A nanobody against a Streptomyces GIY-YIG nuclease family protein

The starting design was a nanobody that sat against a largely helical face of a GIY-YIG nuclease family protein from Streptomyces, holding it mainly through CDR2 and CDR3. All structures and outcomes here were computed, and none was checked by experiment.

Target sequence: MAPWTEWVPLISADPPPSPGVYLARQAAGGPVVYVGVGAGARQGGGLRGRLRRYTSGKALVSGLGEGVFDRALADREWLSERLSEVESGRPMRAVQWGKASLVWADLHVCWALVAGQEEALALEKRVLAVQGIGW

Starting nanobody: QVQLQESGGGLVQAGGSLRLSCAASGSISRIYSAGWYRQAPGKQRELVAHSNKYTPPYYADSVKGRFTISRDNAKNTVYLQMNSLKPEDTAVYYCNAYIRLSNGGSGAYWGQGTQVTVSS

Co-folded model of the target and the binder:
């Protein structure tokens, strides 16, 4: 297992297309709120494919993306900004709402590479066992 | 299309100060968030400072009280004021920003880096 990387903003993350586990924390220095695995073949594969699914703005109803979007929808300031856009005749499309929610959440991620999917799932379970993950 | 260009690096004696600038060029509507990273030879790149509208500014423990991130949105420029510099601050410094384009799209961009060298 490679060591955990330094934290970077989720919206700027560029992990390799390799199997691994990622952590997401609230803001640059906040608590860890999510643990996930990237080991599939989608969008370049591994961690890259998994994180790009979120940063594309399309993952509104699954995993980390749903957690982010639901919370942004509950924030009055964030909604007021979206209403302002509608009132000015410049509404955002759904994908743009997804990306705007990621800016709002300001999640930061780090990851650890592993040899394959089974090792990634095992590491994820170990992290979940010791982390107070609130999402 | 969008480019981030760092400047303001150089050689400085310990205890000195530098101000790094990161100018975004291209068809830019605004900068949503930005950060400064550094990488010394043989080390991992590390987050030094981060700025986002919705969260307080973040600083790595090693630079708190000495470094300040700021932005001039009219100039599409992000700054890192570095005071009380130490030899351990020697690294290539990179800026990163999430930017809204004039056409309504958005994305993340990295600069090419600027060398900071702090001599004892």
């Amino acid at each position: 297992m490679a060591p955990w990387t330094e934290w970077v903003p989720l919206i700027s993350a560029d992990p390799p297309p390799s199997p691994g586990v990622y952590l997401a924390r609230q803001a640059a220095g906040g608590p860890v709120v999510y643990v996930g695995v990237g080991a599939g073949a989608r969008q370049g594969g591994g961690l890259r494919g998994r994180l790009r699914r979120y940063t594309s703005g399309k993952a509104l109803v699954s995993g980390l993306g749903e957690g982010v979007f639901d919370r942004a929808l509950a924030d009055r300031e964030w909604l007021s900004e979206r209403l302002s856009e509608v009132e000015s005749g410049r509404p955002m499309r759904a994908v743009q709402w997804g990306k705007a929610s990621l800016v709002w959440a300001d999640l930061h991620v780090c990851w650890a590479l592993v040899a394959g999917q089974e090792e990634a799932l095992a590491l994820e379970k170990r992290v979940l066992a010791v982390q107070g993950i609130g999402w | 299309q969008v480019q981030l260009q760092e400047s303001g690096g150089g050689l400085v004696q310990a205890g000195g100060s530098l101000r790094l600038s990161c100018a975004a060029s291209g068809s830019i509507s605004r900068i949503y968030s930005a950060g400064w990273y550094r990488q010394a030879p043989g080390k991992q790149r590390e987050l030094v400072a981060h700025s986002n509208k919705y969260t307080p500014p973040y600083y790595a423990d090693s630079v708190k009280g000495r470094f300040t991130i700021s932005r001039d949105n009219a100039k599409n420029t992000v700054y890192l004021q570095m005071n009380s510099l130490k030899p351990e601050d020697t690294a290539v410094y990179y800026c990163n920003a999430y930017i809204r384009l004039s056409n309504g799209g958005s994305g993340a961009y990295w600069g090419q880096g600027t060398q900071v060298t702090v001599s004892s």

Residues are numbered sequentially along each chain, without an antibody numbering scheme. The binder's Tyr32, Tyr54 and Tyr98 gathered around the target's Val103. In CDR2, His50, Asn52 and Thr55 hydrogen-bonded to target Asp106, while Lys53 and Tyr54 engaged target Glu81. CDR3 reached the target's Ile11, Ser12 and Gln96. Each trial began from the best design so far, and every swapped residue was the binder's.

The first trial put tyrosine in place of Asn52, arginine in place of Tyr54 and isoleucine in place of Tyr58. The predicted binding outcome was a wash, and the swaps were not kept. The nanobody took a different pose: Tyr52 lay along target Asp14 to Pro17, Ile58 met Pro3, and Arg54 had no steady partner. The tie therefore said little about how these side chains suited the original site.

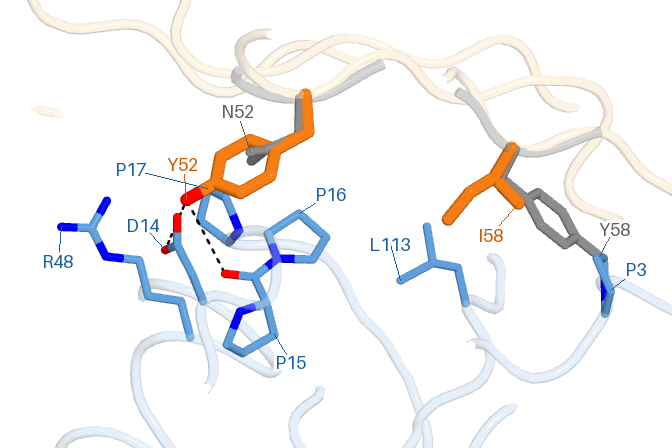
Tyrosine in place of Asn52 and isoleucine in place of Tyr58 (old side chains gray, new orange), with target Pro3 and Asp14 to Pro17 in blue and the old binder laid onto the new pose. The close-ups each come from a single predicted structure, whose polar contacts are dashed; only those that persist from model to model count as bonds in the text.

The next trial, aspartate in place of Gly105 in CDR3, was classed as affinity-enhancing in the prediction and became the best design so far. The glycine had made no lasting contact, whereas the aspartate formed a salt bridge with target Lys99. The backbone of binder Ser106 also bonded to that lysine. Anchoring the loop there probably outweighed small losses in CDR2, including the bond from Asn52 to target Asp106.

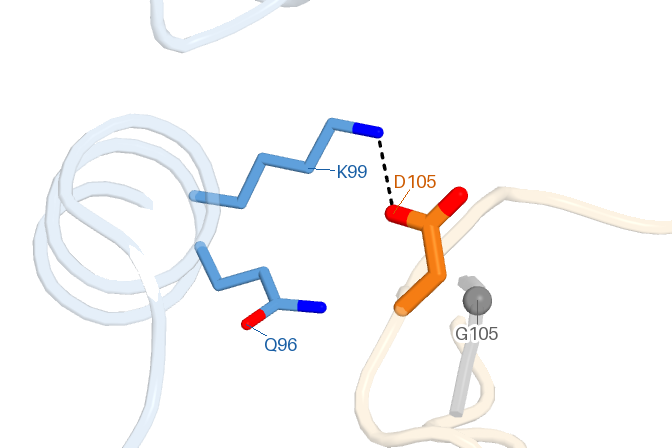
Aspartate in place of Gly105, with target Gln96 and Lys99.

Serine in place of Tyr98, leucine in place of Gly104 and glycine in place of Ser106 were predicted to leave a far poorer binder. Those positions had covered target Ile11 and Val103 and made backbone bonds to Gln96 and Lys99. The variant could not be placed reliably, so no single swap could be blamed.

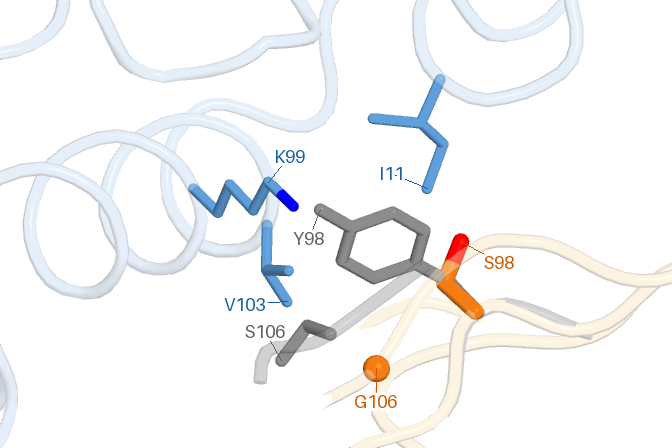
Serine in place of Tyr98 and glycine in place of Ser106, laid onto the earlier pose near target Ile11, Lys99 and Val103.

For glutamine in place of Tyr98 alone, the computed outcome was a large loss. The tyrosine had spanned target Ile11 and Val103. Glutamine kept Val103 but turned toward Asp106, and the pose shifted. New salt bridges from binder Arg30 to target Glu77 and Glu81 did not compensate, suggesting that this hydrophobic patch needed a broad ring over it.

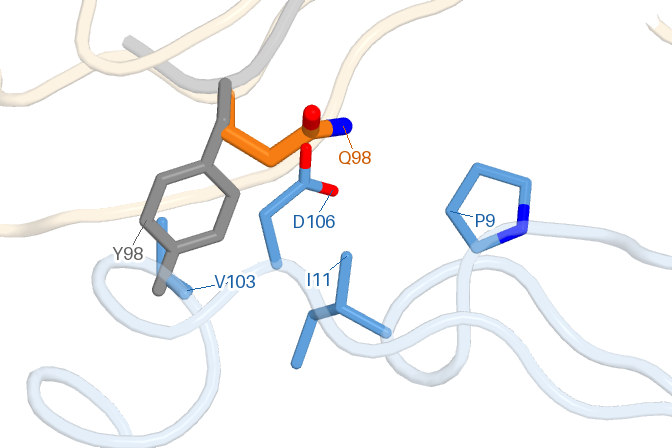
Glutamine in place of Tyr98, with target Ile11, Val103 and Asp106 and the old binder laid onto the new pose.

Lysine in place of Ser106 was predicted to be strongly affinity-reducing. The backbone bond to target Lys99 dwindled to a glancing contact, and the shifted binder lost its hold on target Pro9. A long, positive side chain was probably a poor neighbour for another lysine.

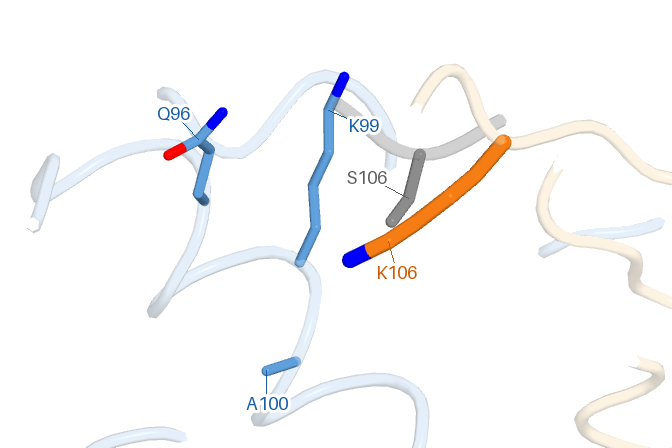
Lysine in place of Ser106, with target Gln96, Lys99 and Ala100.

With arginine in place of Lys53, valine in place of Tyr58 and tyrosine in place of Ala108, the design was expected to bind much more weakly. Lys53 had paired with target Glu81, Tyr58 had rested on Ala28, and Ala108 had grazed Ile11. No dependable pose emerged to show which swap mattered.

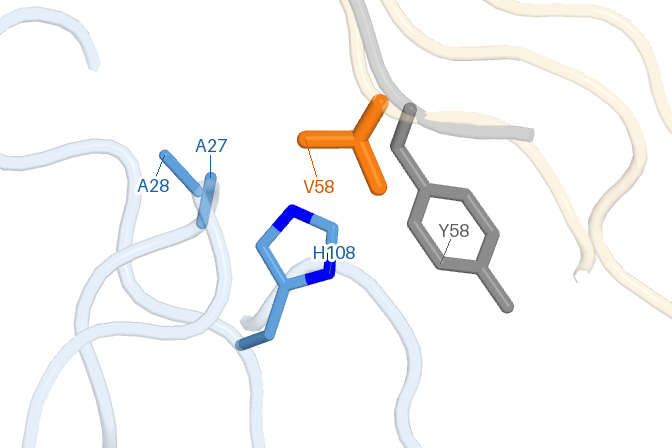
Valine in place of Tyr58, with target Ala27, Ala28 and His108.

Threonine in place of Ser106 gave a predicted loss. It added only a methyl group, yet the backbone bond to target Lys99 disappeared, along with the salt bridge from binder Asp105. Branching so close to the backbone may have disturbed the loop shape that supported both.

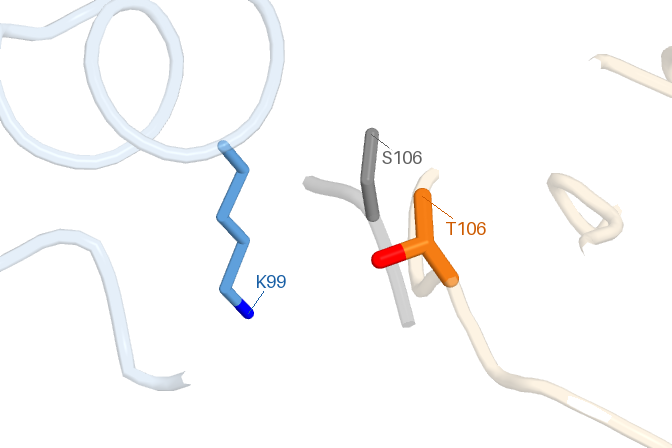
Threonine in place of Ser106, with target Lys99.

Serine in place of Tyr54 was computed to reduce affinity sharply, and it left no trustworthy pose. The tyrosine had laid its ring against target Val103 and Trp104 while hydrogen-bonding to Glu81. Serine retained a hydroxyl but was presumably too short for either job.

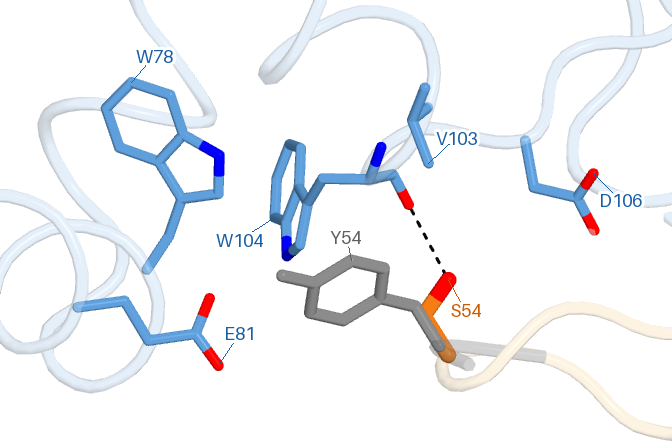
Serine in place of Tyr54, with target Trp78, Glu81, Val103 and Trp104.

Phenylalanine in place of Tyr98, arginine in place of Gly104 and leucine in place of Asp105 were predicted to make a much worse binder. The model found no convincing placement. Leucine could not have kept the salt bridge to target Lys99, but with the other swaps present, neither its cost nor that of losing the tyrosine hydroxyl could be isolated.

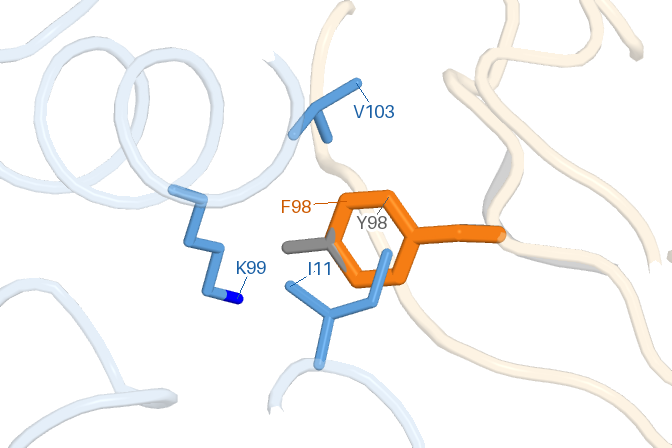
Phenylalanine in place of Tyr98, with target Ile11, Lys99 and Val103.

For lysine in place of Arg100, the modelled outcome was a wash, and arginine stayed. It had formed a salt bridge with target Glu85 and leaned on Met92, both of which lysine only brushed. These contacts apparently added little, at least while the positive charge remained.

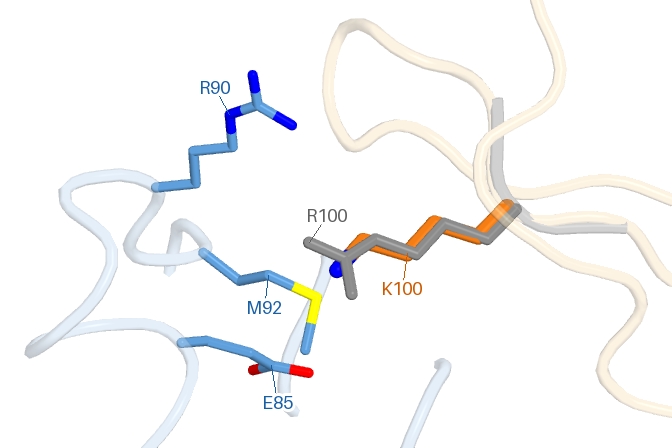
Lysine in place of Arg100, with target Glu85, Arg90 and Met92.

Histidine in place of Tyr54 came out as strongly affinity-reducing in the calculation. Its smaller ring still touched target Val103 and Trp104 but no longer reached Glu81. A ring alone thus seemed insufficient in this pose, and tyrosine's length and hydroxyl probably mattered too.

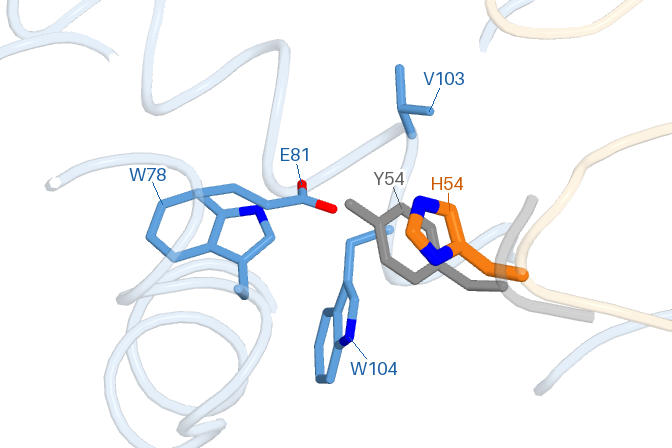
Histidine in place of Tyr54, with target Trp78, Glu81, Val103 and Trp104.

Phenylalanine in place of Gly104 was predicted to leave a poorer binder. It kept the backbone bond to target Gln96 and added contact with Arg93. However, binder Asp105 lost its salt bridge to target Lys99, and binder Leu47 and His50 came away from Pro9. Glycine may have allowed a turn that the bulky residue strained.

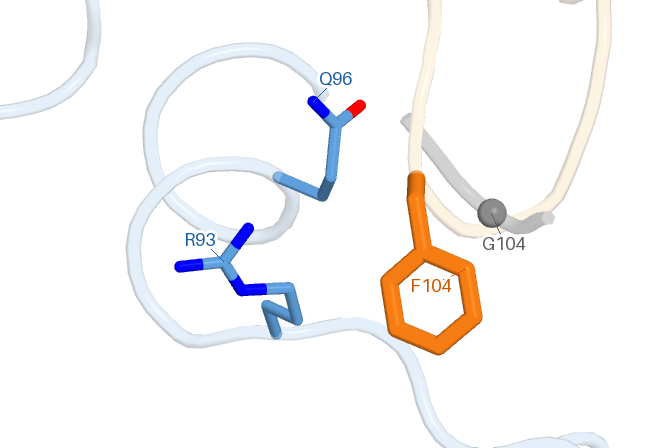
Phenylalanine in place of Gly104, with target Arg93 and Gln96.

Arginine in place of Thr55, arginine in place of Ser102 and alanine in place of Ser106 gave a predicted gain, and all were carried forward. Arg55 gave up threonine's hydrogen bond to target Asp106 but stayed against that acid, reached Gln26 and bonded to the backbone of Trp104. Binder Asn52 regained its own bond to Asp106. Ala106 kept the backbone bond to target Lys99 and nestled against it, while Arg102 lost serine's bond to target Arg90 and found no replacement. The contacts pointed toward positions 55 and 106, although none of these swaps was tried alone.

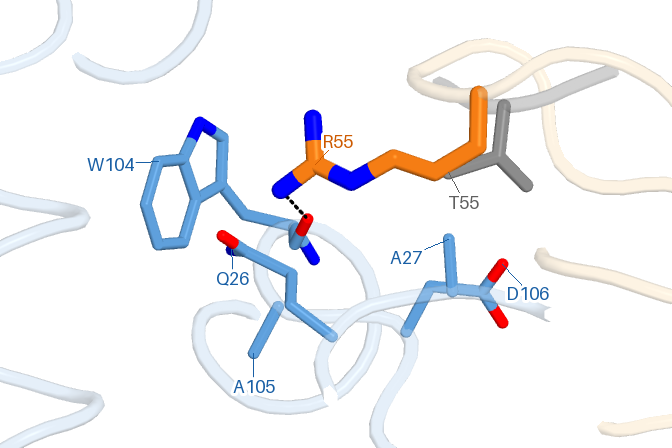
Arginine in place of Thr55, with target Gln26, Ala27, Trp104 and Asp106.

Aspartate in place of Tyr98 was predicted to lower affinity greatly. It touched target Ile11 but left Val103, and binder Ala106 lost its backbone bond to Lys99. As with glutamine, a smaller polar group seemed unable to cover the patch, and burying a charge there probably added to the cost.

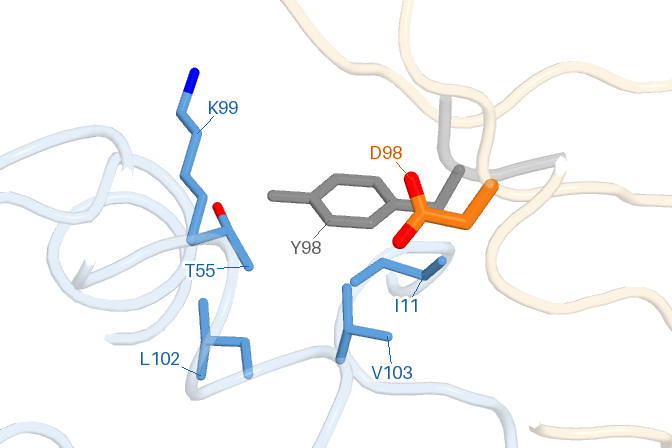
Aspartate in place of Tyr98, with target Ile11, Lys99, Leu102 and Val103.

Phenylalanine in place of Ser33, leucine in place of Tyr58 and threonine in place of Asn103 were expected to leave a far weaker binder. Phe33 settled against target Ile11, which serine had only skimmed. But Leu58 left target Ala28, Thr103 lost the backbone bond to Gln96, and binder Arg55 drew away from Gln26 and Ala27. These scattered losses could not be assigned to one swap.

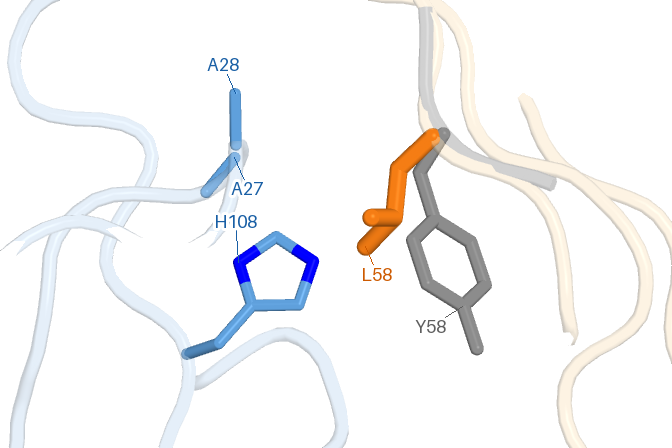
Leucine in place of Tyr58, with target Ala27, Ala28 and His108.

For serine in place of Ala108, the computed outcome was a gain, making this the best design so far. Alanine had hardly reached target Ile11, whereas serine sat against it and hydrogen-bonded to its backbone. Binder Tyr37 also gained a bond to target Ser12, and Tyr32 met Ala100. A small hydroxyl seemed to satisfy an exposed backbone group without crowding it.

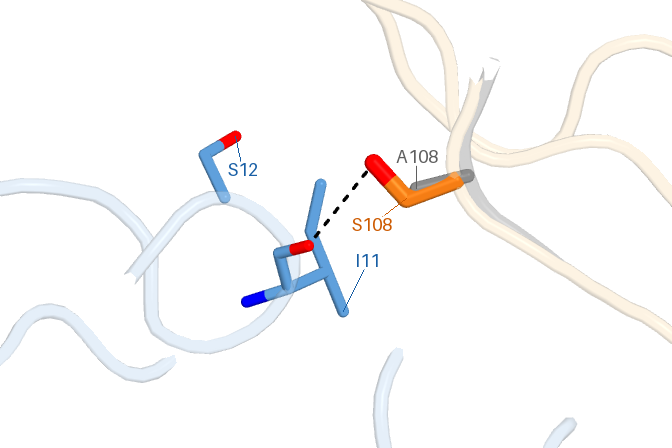
Serine in place of Ala108, with target Ile11 and Ser12.

Lysine in place of Asn52, valine in place of Tyr54 and phenylalanine in place of Arg55 were classed as affinity-neutral in the prediction and were not kept. The binder adopted another pose. Lys52 moved from target Val103 and Asp106 to Trp104 and Ala105, Val54 moved to Arg71, Ala74 and Asp75, and Phe55 lay among Gln26, Arg71, Trp104 and Trp135. As in the first trial, Tyr54 was replaced without an overall penalty only alongside other swaps and a new pose.

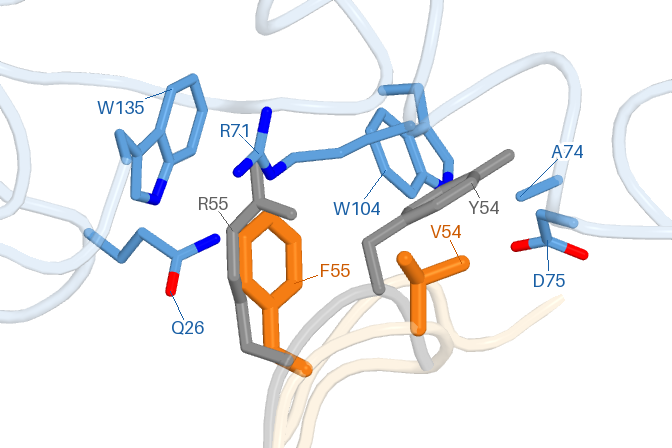
Valine in place of Tyr54 and phenylalanine in place of Arg55, with target Arg71, Asp75, Trp104 and Trp135 and the old binder laid onto the new pose.

The best design overall carried Arg55, Arg102, Asp105, Ala106 and Ser108. It was predicted to bind far better than the starting nanobody, with a confidently modelled interface.

Final nanobody: QVQLQESGGGLVQAGGSLRLSCAASGSISRIYSAGWYRQAPGKQRELVAHSNKYRPPYYADSVKGRFTISRDNAKNTVYLQMNSLKPEDTAVYYCNAYIRLRNGDAGSYWGQGTQVTVSS

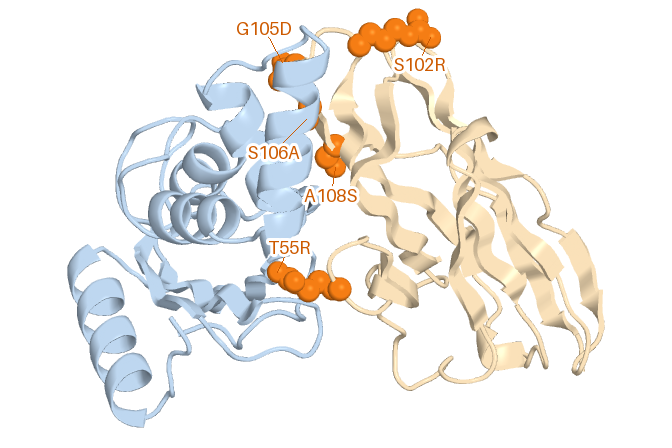
The final complex, with the target pale blue, the binder pale orange and the side chains that differ from the start as orange spheres.

In this pose, the predictions favored tyrosines at binder positions 54 and 98 on the hydrophobic patch around target Val103. One covered Trp78 and Trp104 while bonding to Glu81, and the other covered Ile11 and Leu102. Smaller polar replacements were costly at both. Around this core, the best model had Lys53 facing target Glu77 and Glu81, and His50, Asn52 and Arg55 surrounding target Asp106.

In CDR3, the predictions favored an acid at 105 for target Lys99, glycine at 104, serine or alanine at 106, and a small hydroxyl at 108 for the backbone of target Ile11. Position 100 tolerated lysine as well as arginine, and the value of Arg102 remained unproven. They argued against a bulky ring at 104 and a branched or long, positive side chain at 106, each of which loosened the loop's modelled hold on Lys99.